# Nanobody design against a winged helix-turn-helix transcriptional regulator from Alphaproteobacteria

Target sequence: MLDPTLAALSDPNRRAILARLAEGEATVAEIAAPLPISQPAVSHHLKVLEEAGLILRRVDGQRRPCRIAPDALAPLEAWITRLRSAMEHNYQHLDAILAEAPEGD

Starting nanobody, numbered sequentially like the target: QVQLVESGGGLVQAGGSLRLSCAASGNISKEKVYGWYRQTPGSQRELVATIGYDAGDDAGNTNYVDSVKGRFTISGDNAKNTVYLQMSSLKPEDTAVYYCNLDQFDEDDGSEYDYWGQGTQVTVSS

Every structure and every effect on binding described here was computed, not measured in an experiment.

## 1. Phe105Asn and Gly110Glu

With Phe105Asn and Gly110Glu, both in CDR3, the nanobody was predicted to bind worse than the starting design. Phe105 had rested against the target's Val28, Pro40 and Ser43, while Gly110 only grazed Ala29. The variant could not be placed reliably on the target. A small amide may be a poor substitute for a ring on this partly nonpolar patch, but the edits were not tested separately. Neither was kept.

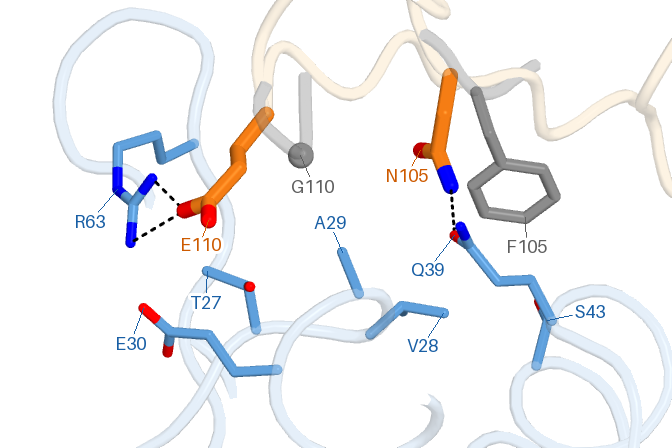
Phe105Asn and Gly110Glu near the target's Val28, Ala29 and Ser43, with old side chains gray, new ones orange and target residues blue. Each close-up shows one of several predicted models, with close polar atoms joined by dashes; the text counts only contacts that most of the models share.

## 2. Tyr53Trp and Glu112Trp

Tyr53Trp in CDR2 and Glu112Trp in CDR3 gave a variant predicted to bind far worse. Tyr53 had hardly reached the target's Pro40. Glu112 had been much more involved, packing against Val28 and Arg64, forming a salt bridge with Arg57 and pairing backbone to backbone with Gln62. No dependable binding pose emerged, plausibly because a bulky, neutral indole cannot replace an acid beside arginines. The starting design stayed in place.

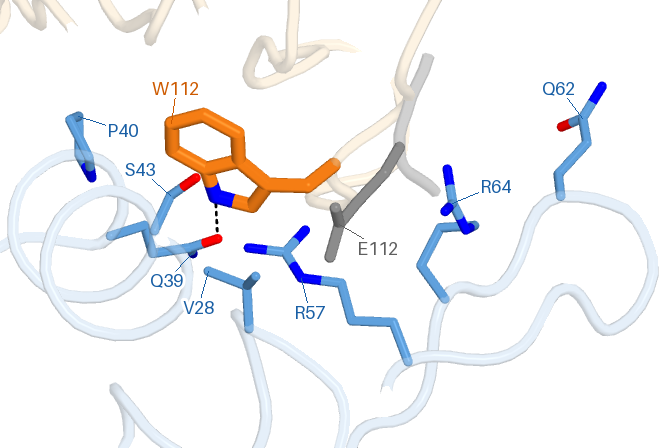
Glu112Trp beside the target's Val28, Arg57, Gln62 and Arg64.

## 3. Asp109Thr and Gly110Asp

A variant with the CDR3 edits Asp109Thr and Gly110Asp was predicted to bind better. Asp109 had only brushed the target's Arg63, and Thr109 made no lasting contact. Asp110, unlike the glycine, packed against and hydrogen-bonded to the target's Thr27 and formed a salt bridge with Arg63. The binder's Asp103 also gained a hydrogen bond to Ser43. Moving the acid along the loop probably aligned it with the arginine, outweighing its closeness to the negative Glu30. This became the best design so far.

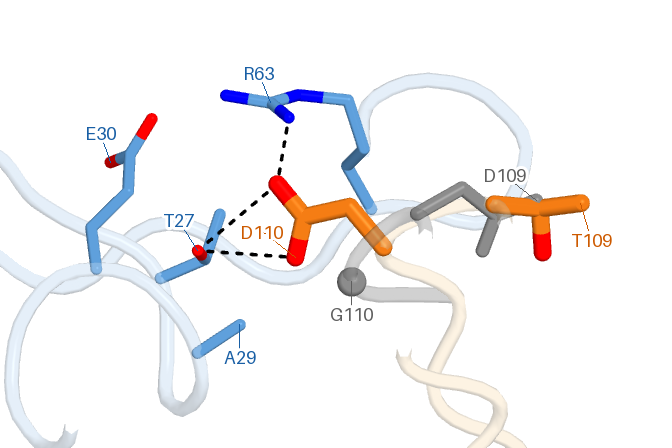
Gly110Asp and Asp109Thr near the target's Thr27, Glu30 and Arg63.

## 4. Tyr53Met and Glu112Gln

The combination of Tyr53Met and Glu112Gln was predicted to bind worse than the best design so far, and was dropped. Met53 lost the tyrosine's faint contact with the target's Pro40. Gln112 kept the backbone hydrogen bond to Gln62 and the packing against Arg64, but not the salt bridge to Arg57. Since glutamine has nearly the shape of glutamate, the missing charge is the likeliest cause.

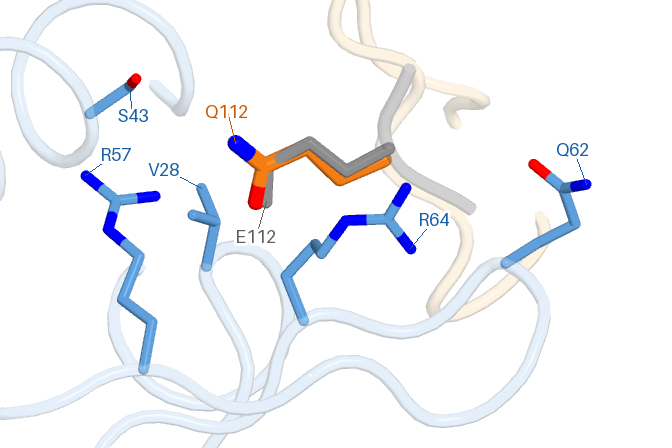
Glu112Gln with the target's Arg57, Gln62 and Arg64.

## 5. Lys32Met, Asp110Arg and Ser111His

Lys32Met in CDR1, together with Asp110Arg and Ser111His, produced a variant predicted to bind far worse. Lys32 had been at the fringe of the target's Pro40, Ser111 had lain against Gln62, and Asp110 had engaged Thr27 and Arg63. The new complex was too uncertain to interpret. An arginine at position 110 would face the positive Arg63, so repulsion is a reasonable suspect. All three edits were discarded.

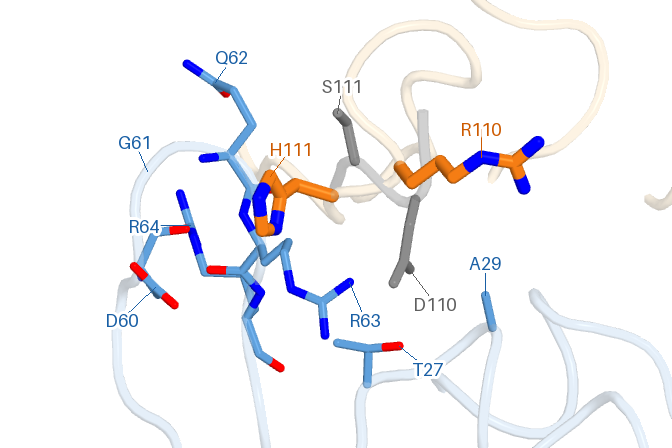
Asp110Arg and Ser111His, laid onto the earlier design's pose, near the target's Thr27, Gln62 and Arg63.

## 6. Gly52Pro and Glu112Lys

Carrying Gly52Pro in CDR2 and Glu112Lys, the nanobody was predicted to bind far worse. Gly52 had just skimmed the target's Pro40, and the variant had no trustworthy pose. Lysine would put a positive charge where Glu112 had paired with the target's Arg57, and proline could also have strained CDR2. The best design so far was unchanged.

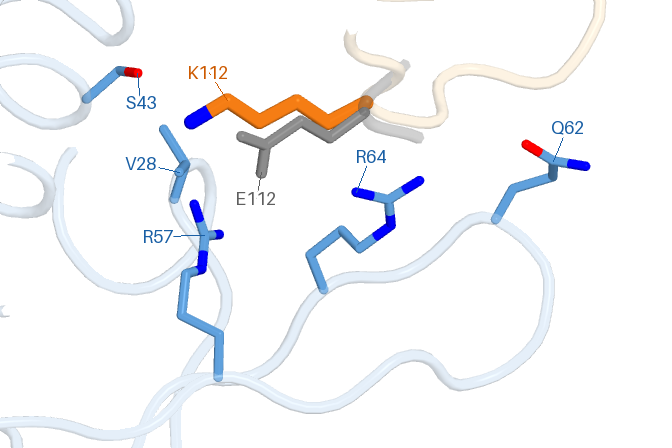
Glu112Lys, laid onto the earlier design's pose, beside the target's Arg57 and Arg64.

## 7. Gly52Leu and Ser111Tyr

Gly52Leu and Ser111Tyr yielded a variant predicted to bind better. Leu52 covered the target's helical residues Pro40, Ala41 and His44, a surface the glycine had hardly touched. Tyr111 extended the serine's packing from Gln62 to Arg63. The added surface contact apparently outweighed losses elsewhere, including the binder's Asp110 hydrogen bond to Thr27 and its Asp114 salt bridge with Arg64. Both edits were carried forward.

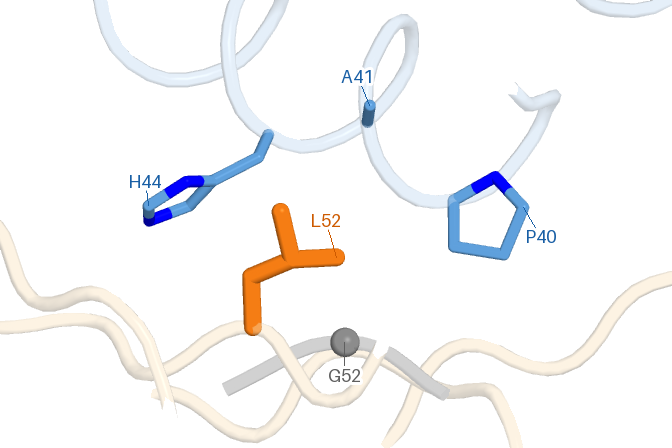
Gly52Leu against the target's Pro40, Ala41 and His44.

## 8. Val33Asn and Tyr111Asn

With Val33Asn in CDR1 and Tyr111Asn, the design was predicted to bind worse. Val33 had packed against the target's Pro40, His44 and Lys47, whereas Asn33 touched only His44. Asn111 kept Gln62 but no longer reached Arg63. The binder's Thr109 gained a backbone hydrogen bond to Arg63, which seemingly did not make up for the thinner packing at both sites. The variant was set aside.

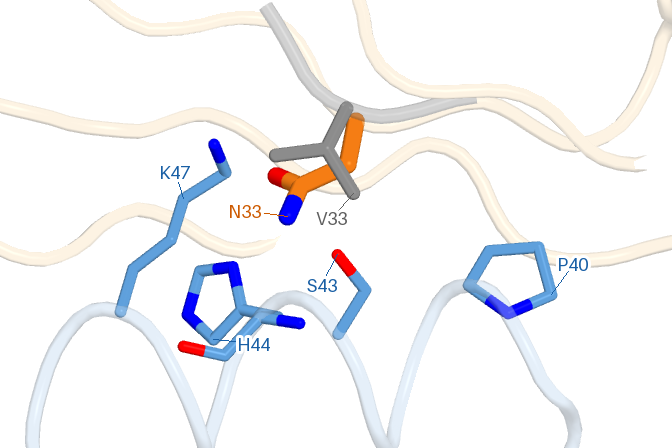
Val33Asn near the target's Pro40, His44 and Lys47.

## 9. Val33Asn, Leu52Gly and Tyr113Trp

Val33Asn, Leu52Gly and the CDR3 edit Tyr113Trp made a variant that was predicted to bind better. This time Asn33 packed against the target's Pro40 and Ser43 and hydrogen-bonded to Ser43, while Gly52 gave up the leucine's packing. Trp113 lay against Gln62 as the tyrosine had, and added a hydrogen bond to it. The binder's Glu31 also gained a hydrogen bond to Gln39.

Asn33 thus behaved differently than in variant 8. Removing the leucine may have let it settle against the helix, though keeping Tyr111 or adding Trp113 could also explain the result. This became the best design so far.

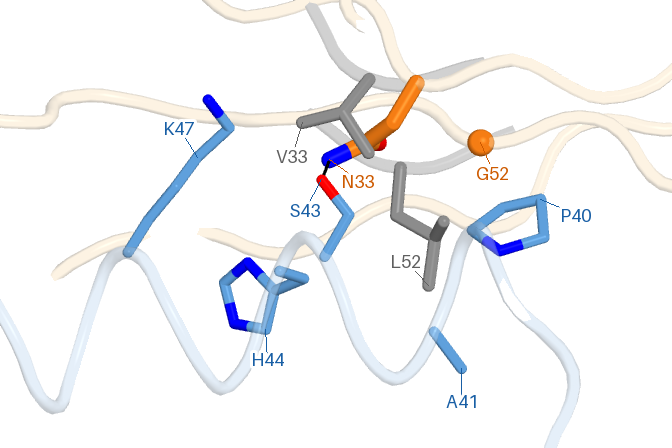
Val33Asn and Leu52Gly beside the target's Pro40, Ser43 and His44.

## 10. Asn33Asp, Thr50Arg and Asp103Glu

A variant combining Asn33Asp, Thr50Arg in CDR2 and Asp103Glu in CDR3 was predicted to bind far worse. Asn33 and Asp103 had both hydrogen-bonded to the target's Ser43, Asp103 had formed a salt bridge with Lys47, and Thr50 had hydrogen-bonded to His44. No credible pose remained. These short polar side chains may leave little room for extra length or new charge against the helix. None of the edits was kept.

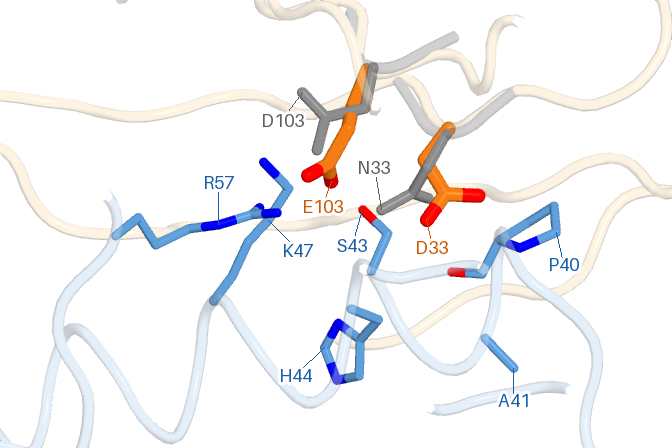
Asp103Glu and Asn33Asp, laid onto the earlier design's pose, near the target's Ser43 and Lys47.

## 11. Lys32Phe, Phe105Val and Tyr111His

After Lys32Phe, Phe105Val and Tyr111His, the nanobody was predicted to bind far worse. Lys32 had made little contact, but Phe105 had spanned the target's Val28, Gln39, Pro40 and Ser43, and Tyr111 had covered Gln62 and Arg63. The variant's position on the target was unresolved. Shrinking both aromatic side chains probably removed useful packing, and the edits were dropped.

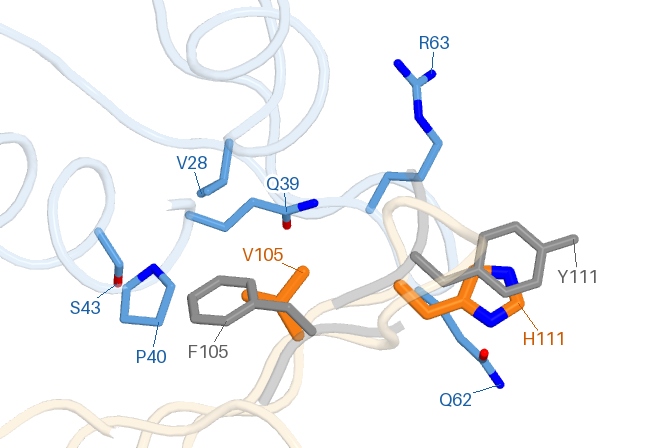
Phe105Val and Tyr111His with the target's Val28, Pro40, Gln62 and Arg63.

## 12. Asn33Gly, Gly52Arg and Tyr53Leu

The variant with Asn33Gly, Gly52Arg and Tyr53Leu was predicted to bind far worse, and was not retained. All three original residues had bordered the target's Pro40, though only Asn33 packed against it. No reliable complex was obtained. Glycine cannot supply the side-chain hydrogen bond to Ser43, and arginine may suit the surface around Pro40 less well than leucine had, but the causes could not be separated.

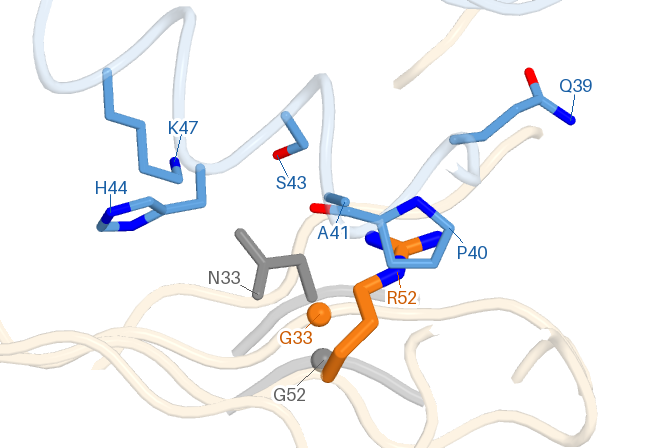
Asn33Gly and Gly52Arg, laid onto the earlier design's pose, near the target's Pro40, Ser43 and His44.

## 13. Glu31Ile and Asp114Glu

With Glu31Ile in CDR1 and Asp114Glu in CDR3, the design was predicted to bind better. Ile31 traded the hydrogen bond to the target's Gln39 for packing against Pro40, whose nonpolar ring suits a hydrocarbon side chain. Asp114 had regained its salt bridge with Arg64, and the longer Glu114 kept it while also packing against that arginine. Elsewhere the binder's Phe105 left Pro40, and its Asp54 switched from hydrogen bonding to packing at Ser38. Either edit could account for the gain, and both were carried forward.

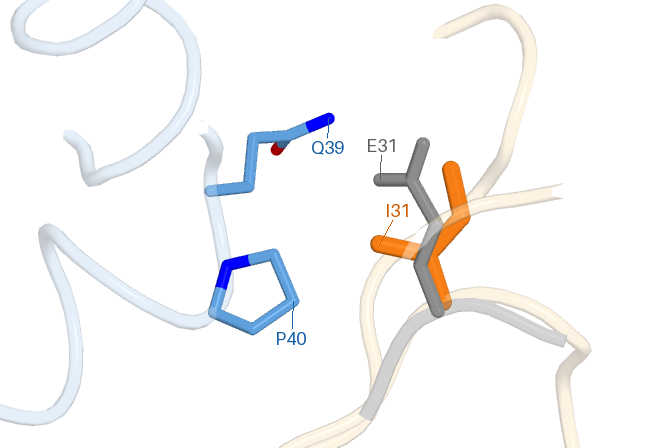
Glu31Ile beside the target's Gln39 and Pro40.

## 14. Tyr53Asn and Asp54Glu

The CDR2 edits Tyr53Asn and Asp54Glu gave a variant predicted to bind far worse. Tyr53 had only a marginal contact with the target's Pro40, and Asp54 had rested against Ser38. The variant lacked a convincing pose, and such modest contacts do not explain so large a loss. The best design so far stood.

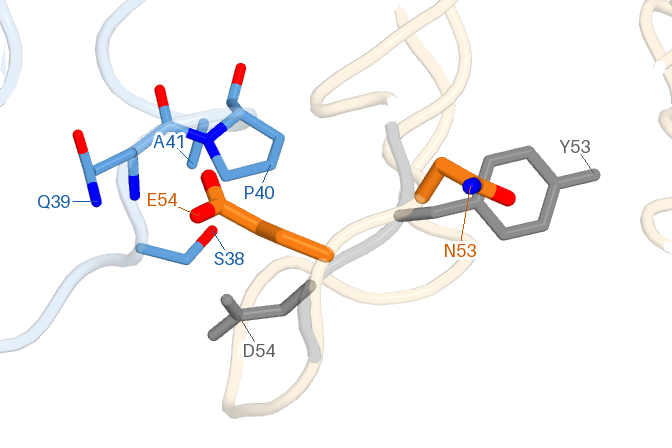
Asp54Glu and Tyr53Asn, laid onto the earlier design's pose, near the target's Ser38 and Pro40.

## 15. Phe105Thr and Trp113Asn

A nanobody bearing Phe105Thr and Trp113Asn was predicted to bind far worse. Phe105 had packed against the target's Val28, Gln39 and Ser43, but Thr105 merely grazed Gln39. Asn113 lost the tryptophan's packing and hydrogen bond at Gln62, only brushing that residue and Arg64. A new salt bridge from the binder's Asp103 to Arg57 did not rescue the variant, which suggests that the small polar side chains left too much surface uncovered. Both edits were discarded.

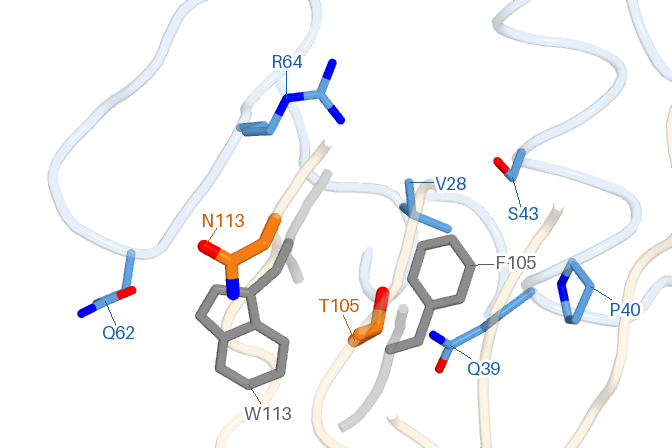
Phe105Thr and Trp113Asn near the target's Val28, Gln39, Ser43 and Gln62.

## 16. Lys32Val and Tyr111Thr

Lys32Val with Tyr111Thr was predicted to bind far worse, and was dropped. The variant could not be positioned with confidence. Threonine is probably too short to cover the target's Gln62 and Arg63 as Tyr111 had. However, an earlier design had held its pose with serine there, and every variant that replaced Lys32 lost its pose, so the lysine may matter despite its slight contact with Pro40.

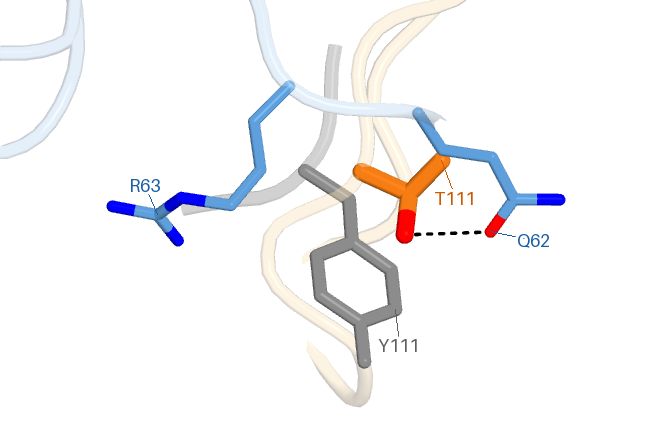
Tyr111Thr beside the target's Gln62 and Arg63.

## 17. Ile31Glu and Thr50Ser

With Ile31Glu and Thr50Ser, the design was predicted to bind far worse. Glu31 again hydrogen-bonded to the target's Gln39 instead of packing against Pro40. Ser50 kept the hydrogen bond to His44 but, lacking threonine's methyl group, lost the packing. The binder's Asn33 and Glu112 also lost hydrogen bonds to Ser43 and the Val28 backbone, respectively. Glu31 had been tolerated in earlier designs, which casts suspicion on Thr50Ser without isolating it. Neither edit was kept.

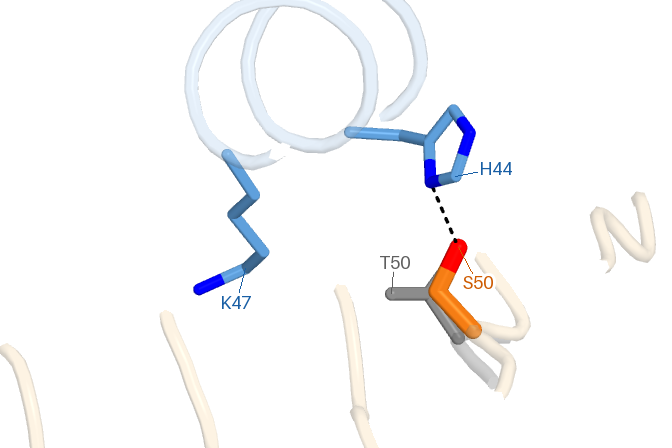
Thr50Ser next to the target's His44 and Lys47.

## The best design and what the target favors

Variant 13 was the best overall and was predicted to bind far better than the starting design, with a confidently modelled interface. It carried Glu31Ile, Val33Asn, Asp109Thr, Gly110Asp, Ser111Tyr, Tyr113Trp and Asp114Glu.

Final sequence: QVQLVESGGGLVQAGGSLRLSCAASGNISKIKNYGWYRQTPGSQRELVATIGYDAGDDAGNTNYVDSVKGRFTISGDNAKNTVYLQMSSLKPEDTAVYYCNLDQFDEDTDYEWEYWGQGTQVTVSS

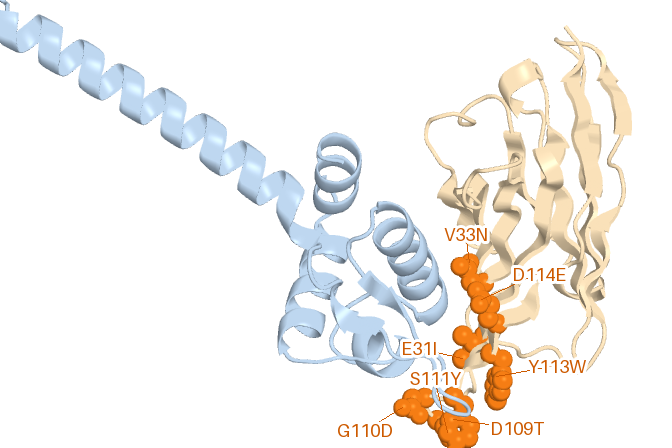
The final complex, with the target pale blue, the binder pale orange and side chains that differ from the start as orange spheres.

Because edits always came in groups, the preferences at single positions are inferences. Facing the target's Arg57, Arg63 and Arg64, the predictions favor acidic CDR3 residues: Asp110, Glu112 and Glu114. They also favor large aromatics, with the binder's Phe105 against Val28, Gln39 and Ser43, and its Tyr111 and Trp113 on the Gln62 loop.

Along the target's helix from Pro40 to Glu51, the predictions favor nonpolar packing at Pro40, as from the binder's Ile31, and short polar side chains beyond it: Asn33 at Ser43, Thr50 at His44, and Asn101 and Asp103 at Lys47. The framework residues Tyr37, Leu47 and Asn63, never edited, completed this face.

The predictions argue against positive charge at binder positions 110 and 112, losing the acid at 112, shrinking the aromatics at 105, 111 and 113, and replacing Thr50. Lys32 and Tyr53 also call for caution, since every variant that changed either was predicted to bind worse, although neither made much contact with the target.